Fitting a nanobody to the strands of a cupin domain

A protein surface that mixes charged and nonpolar groups poses a chemical problem. A binder gains by covering rings and hydrocarbon side chains, but each charge or polar group that it takes away from water needs a new partner. The site considered here is such a surface, made mostly of strands, on the (S)-ureidoglycine aminohydrolase cupin domain-containing protein from Pseudomonadota. The binder is a nanobody of 115 residues. All structures and binding effects described here come from computation, not measurement, and may be mistaken.

The target sequence is: MSQIKIEHNPSEERLQELGVSGWEIWEKEVSKFPIDFDETECAYVLDGEILVTPAGGEPVRILPGDLVVFPAGLDSQWEVVKPLRKHYSYDFPDGI

The starting nanobody is: QVQLQESGGGLVQAGGSLRLSCAASGSISSRAHMTWYRQAPGKQREWVATMNLKGRKLYASSVEGRFTLSRDNAKNTVYLQMNSLKPEDTAVYYCNLMQRYVEYWGQGTQVTVSS

Backbone model:
Amino acid sequence: MSQIKIEHNPSEERLQELGVSGWEIWEKEVSKFPIDFDETECAYVLDGEILVTPAGGEPVRILPGDLVVFPAGLDSQWEVVKPLRKHYSYDFPDGI
Amino acid sequence: QVQLQESGGGLVQAGGSLRLSCAASGSISSRAHMTWYRQAPGKQREWVATMNLKGRKLYASSVEGRFTLSRDNAKNTVYLQMNSLKPEDTAVYYCNLMQRYVEYWGQGTQVTVSS
Repeated sequence: MSQIKIEHNPSEERLQELGVSGWEIWEKEVSKFPIDFDETECAYVLDGEILVTPAGGEPVRILPGDLVVFPAGLDSQWEVVKPLRKHYSYDFPDGI
Repeated sequence: QVQLQESGGGLVQAGGSLRLSCAASGSISSRAHMTWYRQAPGKQREWVATMNLKGRKLYASSVEGRFTLSRDNAKNTVYLQMNSLKPEDTAVYYCNLMQRYVEYWGQGTQVTVSS
């Protein structure tokens, strides 16, 4: 079952333990487009707002301070509502 | 580095057809999305169509049924067949390739649809 997992506002200690500050950063302007995931990604939103709609599912709103897991196999439509800046990694610790 | 080259734009009357090409060169991973965007003067760039490496094709509602993606893997080229063109399809069309959030853009090709 391909579900997006969200942890809202994890502590700075948790982010440090996960190594989030060392993950890559992606920025994206207001836009709409699909993203299909063939491997699991963890992301941490620094700024902006997105709506991510899984194929056949309901939109999920993601905001600054959200630690998010996009599972492998997820096909999704993205709407960047406010300009996005996020960390992302495909090689992140267990326990998310 | 990935480099993208669009071609196939031009002037066409409403109801006509054009075929855009986007040729990619350089290091292409199996996890790339190839996307067409378009931007009319004074408007935000809008998503048109995307093909992933599994061959899944997705279209904006404004073009679905009129535009068709196809791919030639031997040439690393994605095509956008545009049929039943309307004046509102007038825009610069940009090819985009995204590999693990690293995006590459072509320079754009102008499509002009006269009424």

Residues are numbered sequentially along each chain, without an antibody numbering scheme. In the starting model, the nanobody's first two binding loops, CDR1 and CDR2, lie near the target's P34, I35, D36 and D38. The third loop, CDR3, reaches the target's W26 and Y88, and the framework adds a salt bridge from its R45 to the target's E29. Each round alters the parent sequence, meaning the best design so far, and is judged against it.

Round 1 makes two changes: R to K at position 31 in CDR1, and R to L at position 56 in CDR2. The binder's R31 rests against the target's D38, while R56 forms salt bridges with the target's D36 and D75. The pair ranks better and becomes the parent sequence. In a shifted pose, K31 lies against both D36 and D38 and forms a salt bridge with D38, and L56 meets the ring of the target's P34. The binder's H33 also moves, from the target's I35 and D36 toward F33 and P34. A new charge pair and a nonpolar contact may together outweigh the lost bridges, but neither change can be credited alone.

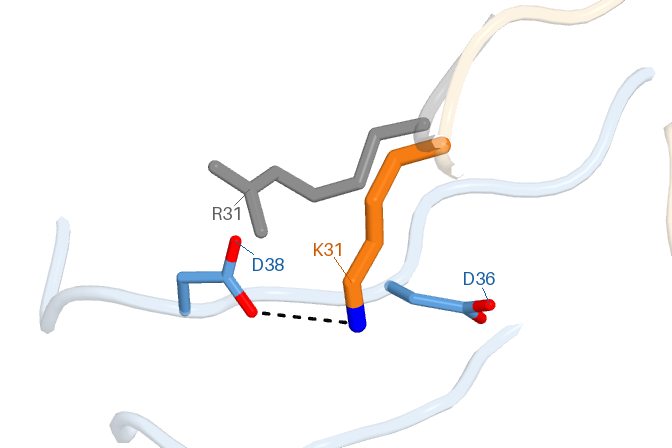
The R to K change at position 31 near the target's D36 and D38, with the old binder laid onto the new pose, the old side chain gray, the new one orange and target residues blue. These views use one predicted model apiece and draw its polar contacts as dashes; some don't hold up in repeat predictions, and the text doesn't count them.

Round 2 changes H to V at position 33 in CDR1. The histidine touches the target's F33 and P34 and hydrogen bonds to the backbone of P34. The modelled interface improves, and V33 is carried forward. Valine keeps only the contact with P34, while in CDR3 the binder's Y101 gains a backbone hydrogen bond to the target's W26. A compact nonpolar group probably suits the proline ring and may let the rest of the binder settle more closely.

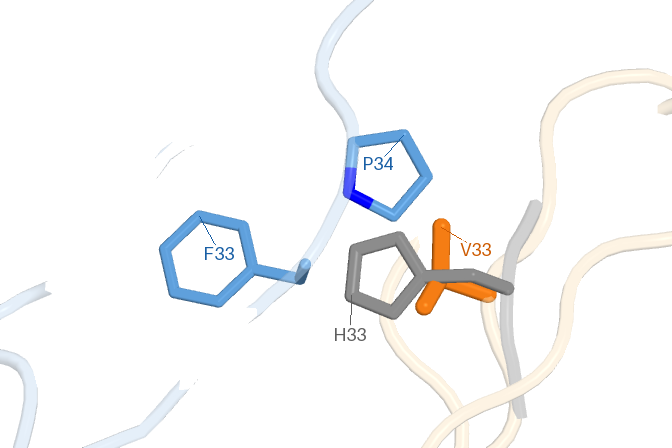
The H to V change at position 33, with the target's F33 and P34.

Round 3 changes Y to I at position 101 in CDR3. Besides its backbone bond to W26, this tyrosine lies against the target's W26, I35, E41, K86 and Y88, and hydrogen bonds to E41 and K86. The result is a large predicted loss. Isoleucine retains the backbone bond and touches W26 and Y88, but reaches none of the others. The pocket appears to need more than hydrocarbon: tyrosine offers a broad ring to its nonpolar walls and a hydroxyl to its charged groups.

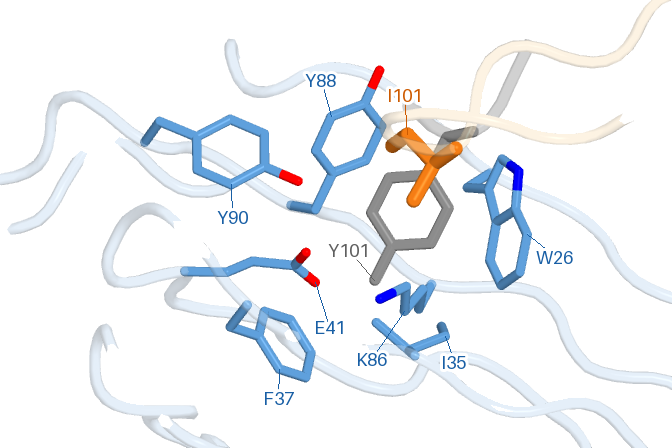
The Y to I change at position 101, among target residues including W26, I35, E41, K86 and Y88.

Round 4 changes E to I at position 103, also in CDR3. The glutamate forms a salt bridge with the target's K28 but sits close to the like charge of the target's E29. The variant ranks about the same, and the parent sequence stays. Isoleucine simply leans on K28. Removing an attraction and a repulsion together may leave the balance nearly unchanged.

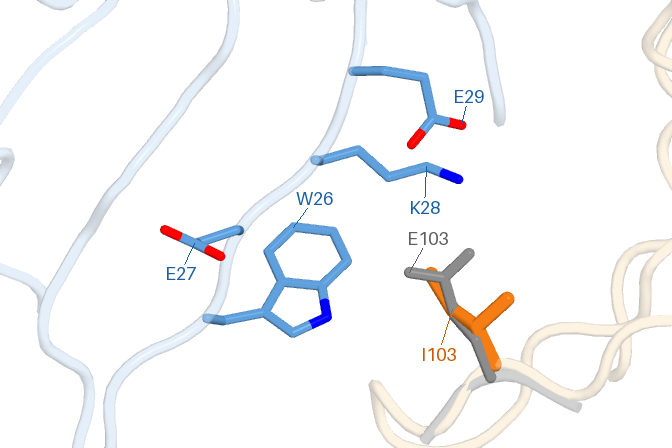
The E to I change at position 103, beside the target's W26, E27, K28 and E29.

Round 5 changes L to V at position 58 in CDR2, where leucine rests on the target's K32 and F33. This design is predicted to bind far worse. Valine still touches K32 but no longer meets F33. Although both side chains are nonpolar, valine is a carbon shorter and branches nearer the backbone, so it probably cannot reach as far across the target strand.

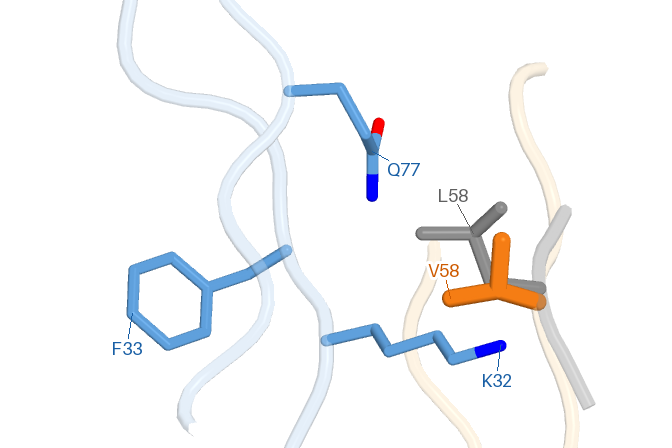
The L to V change at position 58, with the target's K32, F33 and Q77.

Round 6 changes N to I at position 52 in CDR2. The asparagine lies against the target's P34. The modelled interface deteriorates sharply. Isoleucine touches P34 too, but the binder's K54 loses its salt bridge with the target's D36, and K31 no longer rests against D38. A branched nonpolar group here may disturb the neighbouring lysines. A contact with proline does not, by itself, mean that a position calls for a hydrophobic residue.

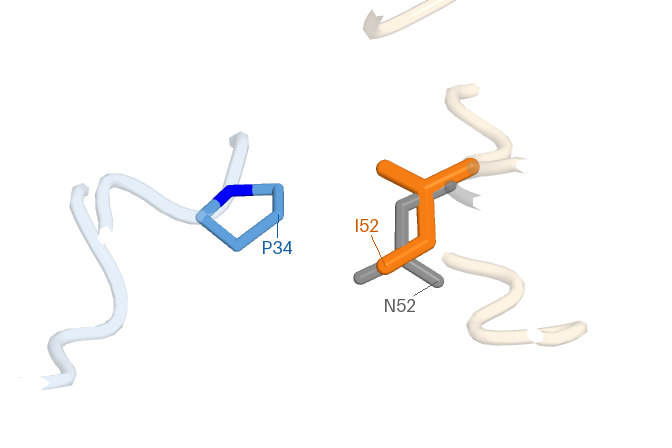
The N to I change at position 52, next to the target's P34.

Round 7 changes V to R at position 33, where the binder's valine touches only the target's P34. The variant ranks worse. Arginine forms a salt bridge with the target's D36 and a hydrogen bond to its backbone, but the pose shifts. The binder's K31 loses its contact with D36, and its framework Y37 loses hydrogen bonds to the target's K28 and E29. Some new contacts form around P34 and D36, yet accommodating the long side chain seems to cost more than they return.

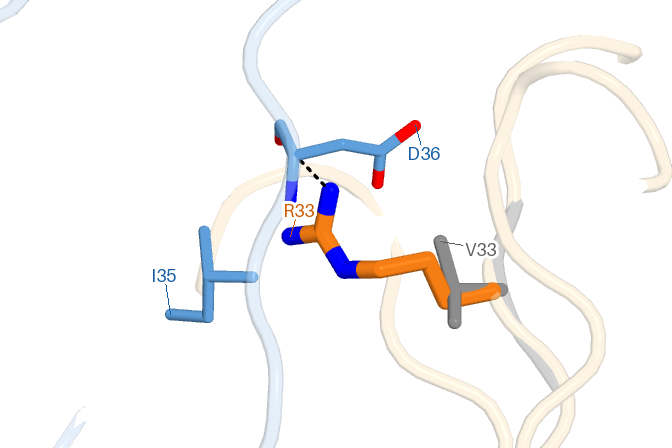
The V to R change at position 33 near the target's I35 and D36, with the old binder laid onto the new pose.

Round 8 combines K to R at position 31 with Y to Q at position 101. The lysine touches the target's D36 and forms a salt bridge with D38, and the tyrosine occupies the pocket between the target's W26, I35, E41, K86 and Y88. Together the changes bring a predicted loss. Arginine keeps the bridge to D38 but leaves D36. Glutamine preserves the hydrogen bonds to E41 and K86 and adds one to the target's Y90, while covering less of the pocket and missing I35. Polar bonds may be unable to replace the ring, although the change at position 31 could share the blame.

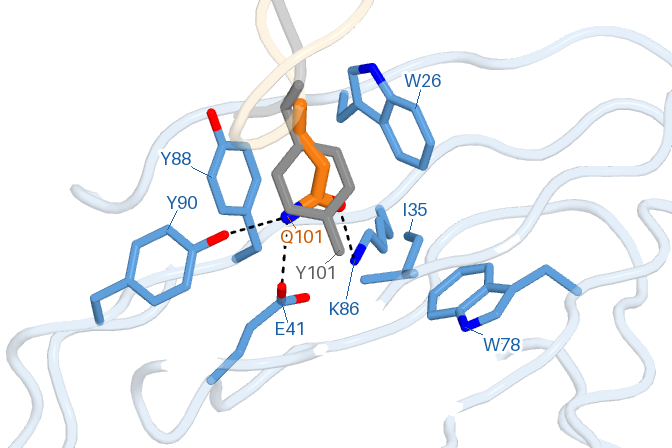
The Y to Q change at position 101, among target residues including W26, I35, E41, K86, Y88 and Y90.

Round 9 changes L to F at position 56, whose leucine sits on the target's P34. The design is predicted to bind worse. Phenylalanine leaves P34 and only grazes the target's Q77, and the binder's K31 stops resting against D38. The rigid ring probably cannot fit where the leucine does, so its extra surface goes unused.

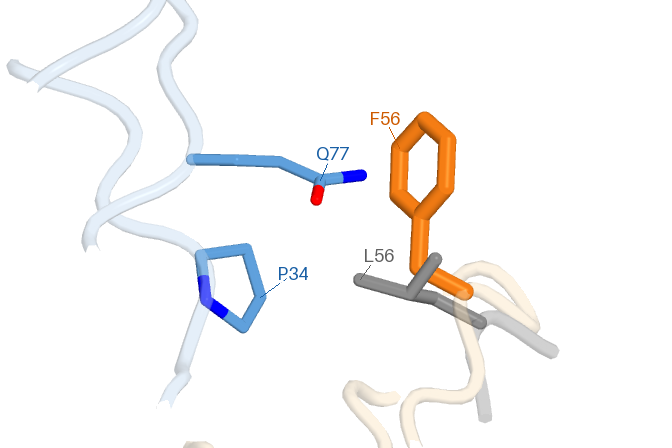
The L to F change at position 56, with the target's P34 and Q77.

Round 10 changes L to K at position 56, again replacing the leucine that covers the target's P34. It ranks worse than the parent sequence. Lysine hydrogen bonds to the target's Q77 and gives up the proline. Both replacements abandon the same contact, which suggests that covering P34 is the useful work of this position.

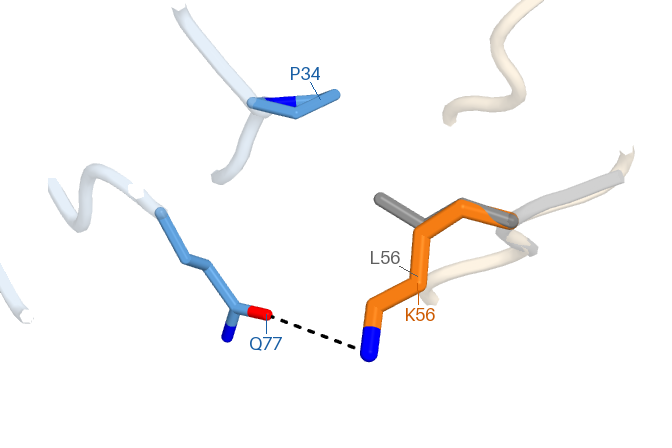
The L to K change at position 56, with the target's P34 and Q77.

Round 11 changes K to L at position 31. The binder's lysine lies against the target's D36 and D38 and pairs its charge with D38. The modelled interface deteriorates. Leucine touches D38 alone and cannot form a salt bridge. The binder's R100 picks up bridges to the target's D38 and E39, but these apparently do not compensate. This acidic patch seems to favor a positive side chain at position 31.

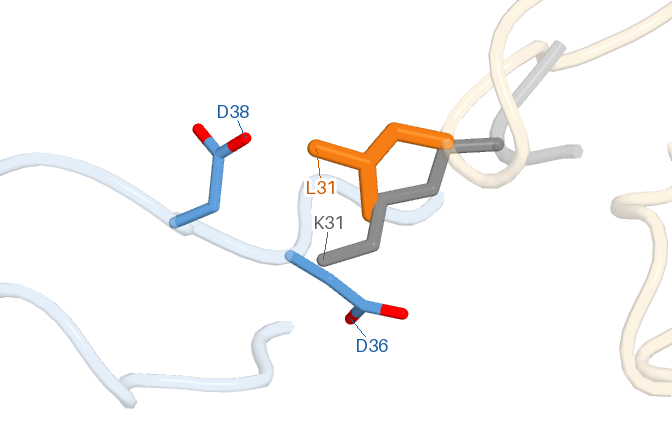
The K to L change at position 31, facing the target's D36 and D38.

Round 12 changes N to D at position 52, where asparagine touches the target's P34. The outcome is a predicted gain, and D52 joins the parent sequence. Aspartate makes the same contact, so the contacts do not explain the improvement. One possibility is that it keeps the small polar shape that isoleucine lacks, while its charge helps to position the binder's nearby K54.

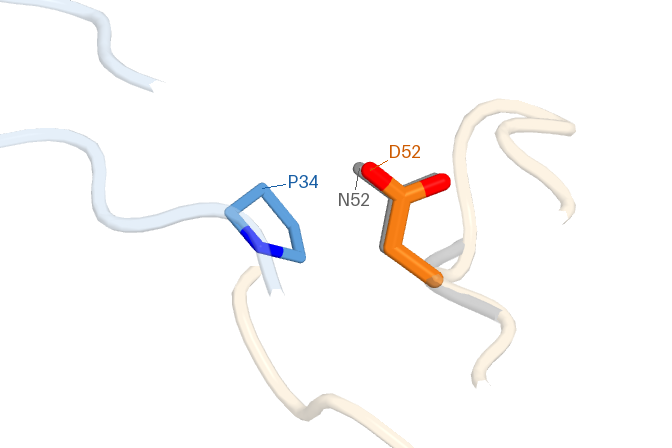
The N to D change at position 52, next to the target's P34.

Round 13 pairs T to W at position 50 in CDR2 with Y to N at position 101. The threonine hydrogen bonds to the backbone of the target's K32 and touches F33, while the tyrosine sits in its pocket, bonded to the target's E41 and K86. The design ranks far worse. The model cannot place this binder reliably, so there are no new contacts to interpret. Crowding at position 50 and an underfilled pocket at position 101 are both plausible, and the round cannot separate them.

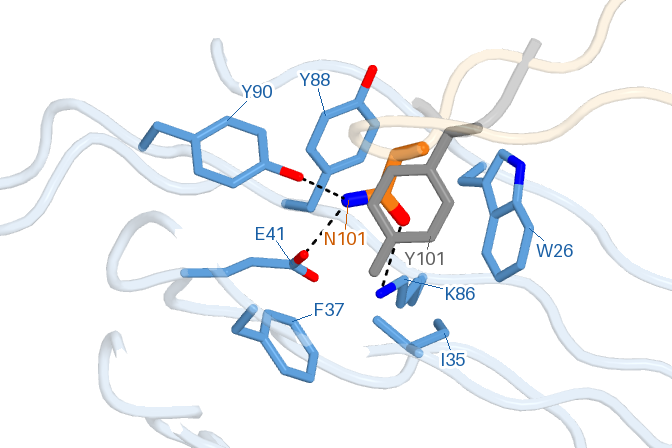
The Y to N change at position 101, with target residues including W26, I35, E41, K86 and Y88.

Round 14 changes Y to G at position 101, removing the side chain that touches the target's W26, I35, E41 and Y88 and bonds to E41 and K86. The predicted loss is large. Glycine only brushes the target's Y88 and Y90. The binder's M98 gains a contact with I35 and its E103 meets W26, but its Y37 loses a hydrogen bond to the target's E29. Neighbouring residues seem unable to make up for the empty pocket, and glycine may also loosen the loop.

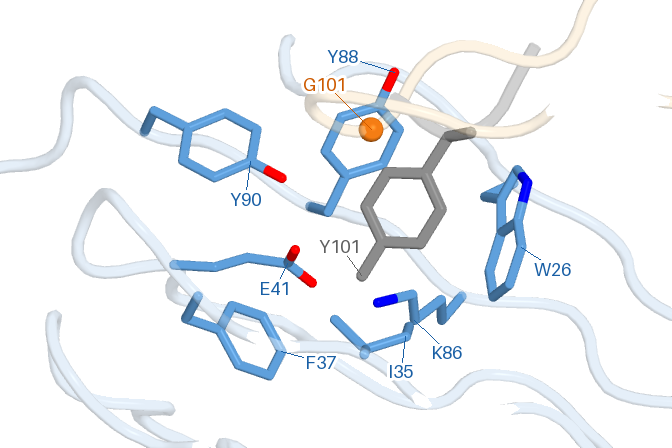
The Y to G change at position 101, with target residues including W26, I35, Y88 and Y90.

Round 15 makes the changes D to E at position 52 and Y to W at position 101. The aspartate rests on the target's P34, and the tyrosine bonds to the target's E41 and K86 within its pocket. This variant is predicted to bind far worse. Glutamate keeps P34 but brings its charge close to the target's D36. Tryptophan reaches further, to the target's F37 and W78, and hydrogen bonds to E41 and Y90, but not to K86. The binder's Y37 again loses its bond to E29. Repulsion, a poor fit of the larger ring, or both could be responsible, and touching more residues is clearly no guarantee of a better rank.

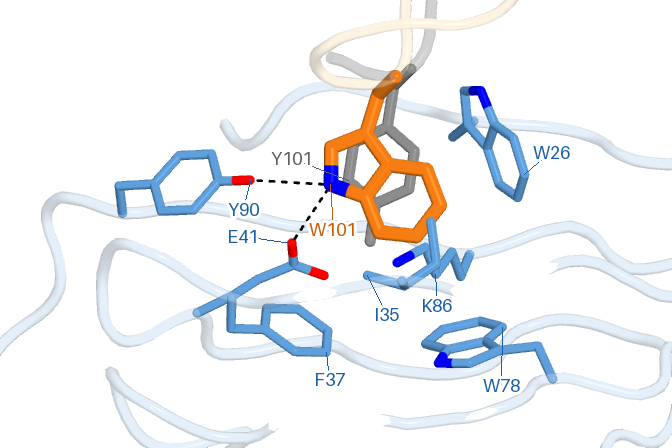
The Y to W change at position 101, among target residues including W26, I35, F37, E41, W78, K86 and Y90.

Round 16 combines D to L at position 52 with Y to Q at position 101, replacing the aspartate beside the target's P34 and the tyrosine between the target's W26 and Y88. It ranks far worse, and no dependable binding arrangement emerges. The result agrees with the earlier losses from a nonpolar residue at position 52 and from removing the tyrosine, but the share of each change is unknown.

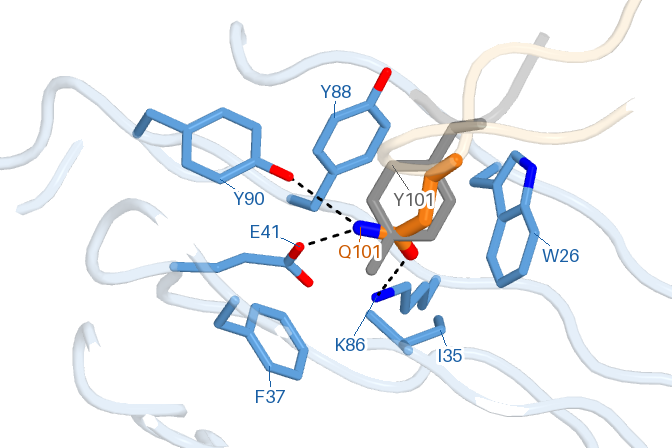
The Y to Q change at position 101, with target residues including W26, I35, E41, K86 and Y88.

Round 17 changes L to K at position 58. In the current parent sequence, this leucine touches the target's K32, F33 and Q77. The modelled interface deteriorates greatly. Lysine keeps only K32, and in CDR3 the binder's Y101 loses its backbone bond to the target's W26 while E103 no longer rests against K28. Like valine, lysine misses F33, which suggests that leucine's shape matters as well as its reach. A positive charge beside K32 may add to the cost.

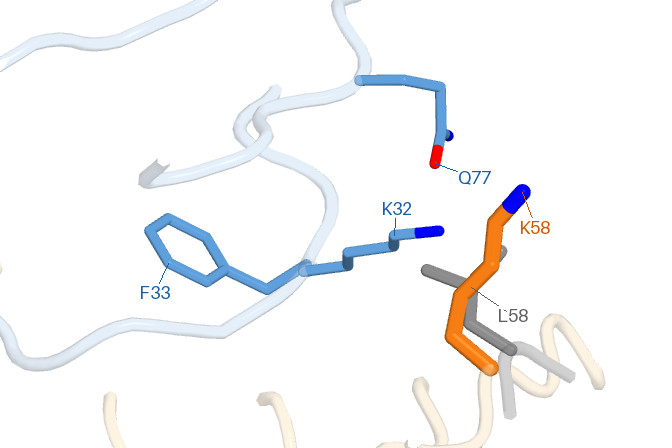
The L to K change at position 58, with the target's K32, F33 and Q77.

The best design overall is the one from round 12. It carries K31, V33, D52 and L56, ranks far better than the starting nanobody, and has a confidently predicted interface.

Its sequence is: QVQLQESGGGLVQAGGSLRLSCAASGSISSKAVMTWYRQAPGKQREWVATMDLKGLKLYASSVEGRFTLSRDNAKNTVYLQMNSLKPEDTAVYYCNLMQRYVEYWGQGTQVTVSS

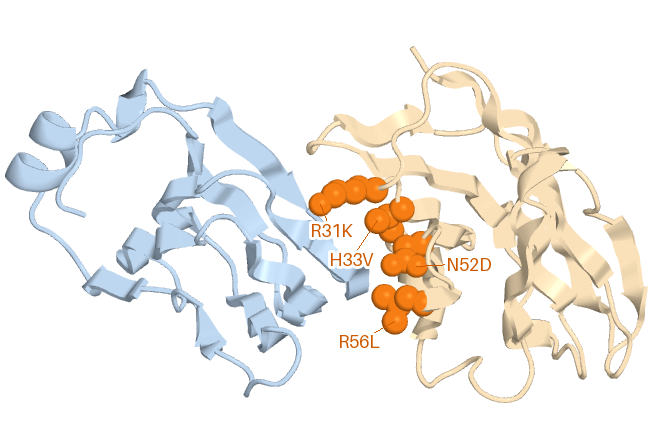
The whole final complex, with the target pale blue, the binder pale orange and the side chains that differ from the start shown as orange spheres.

The predictions favor a binder that holds this target in several complementary ways. In the pocket formed by the target's W26, I35, E41, K86 and Y88, they favor tyrosine at position 101, with a ring for packing and a hydroxyl for the charges. Every design that replaces it ranks worse, although only isoleucine and glycine are tested alone. Along the target strand from K32 to P34, they favor modest nonpolar side chains: valine at position 33 and leucine at positions 56 and 58. Position 52 does best with a short polar residue, aspartate above all. The target's D36 and D38 are met by the binder's K54 and K31, and its K28 and E29 by the binder's Y37, R45 and E103. The untested Y37, R45 and K54 are supported only by their modelled contacts, and position 103 tolerates isoleucine.

The predictions argue against emptying the tyrosine pocket, shortening or charging position 58, and putting a bulky ring or a long charged chain at position 56 or arginine at position 33. They also disfavor hydrocarbon side chains at positions 31 and 52. On this surface, a new salt bridge or hydrogen bond is a poor trade when it costs a well-fitted nonpolar contact.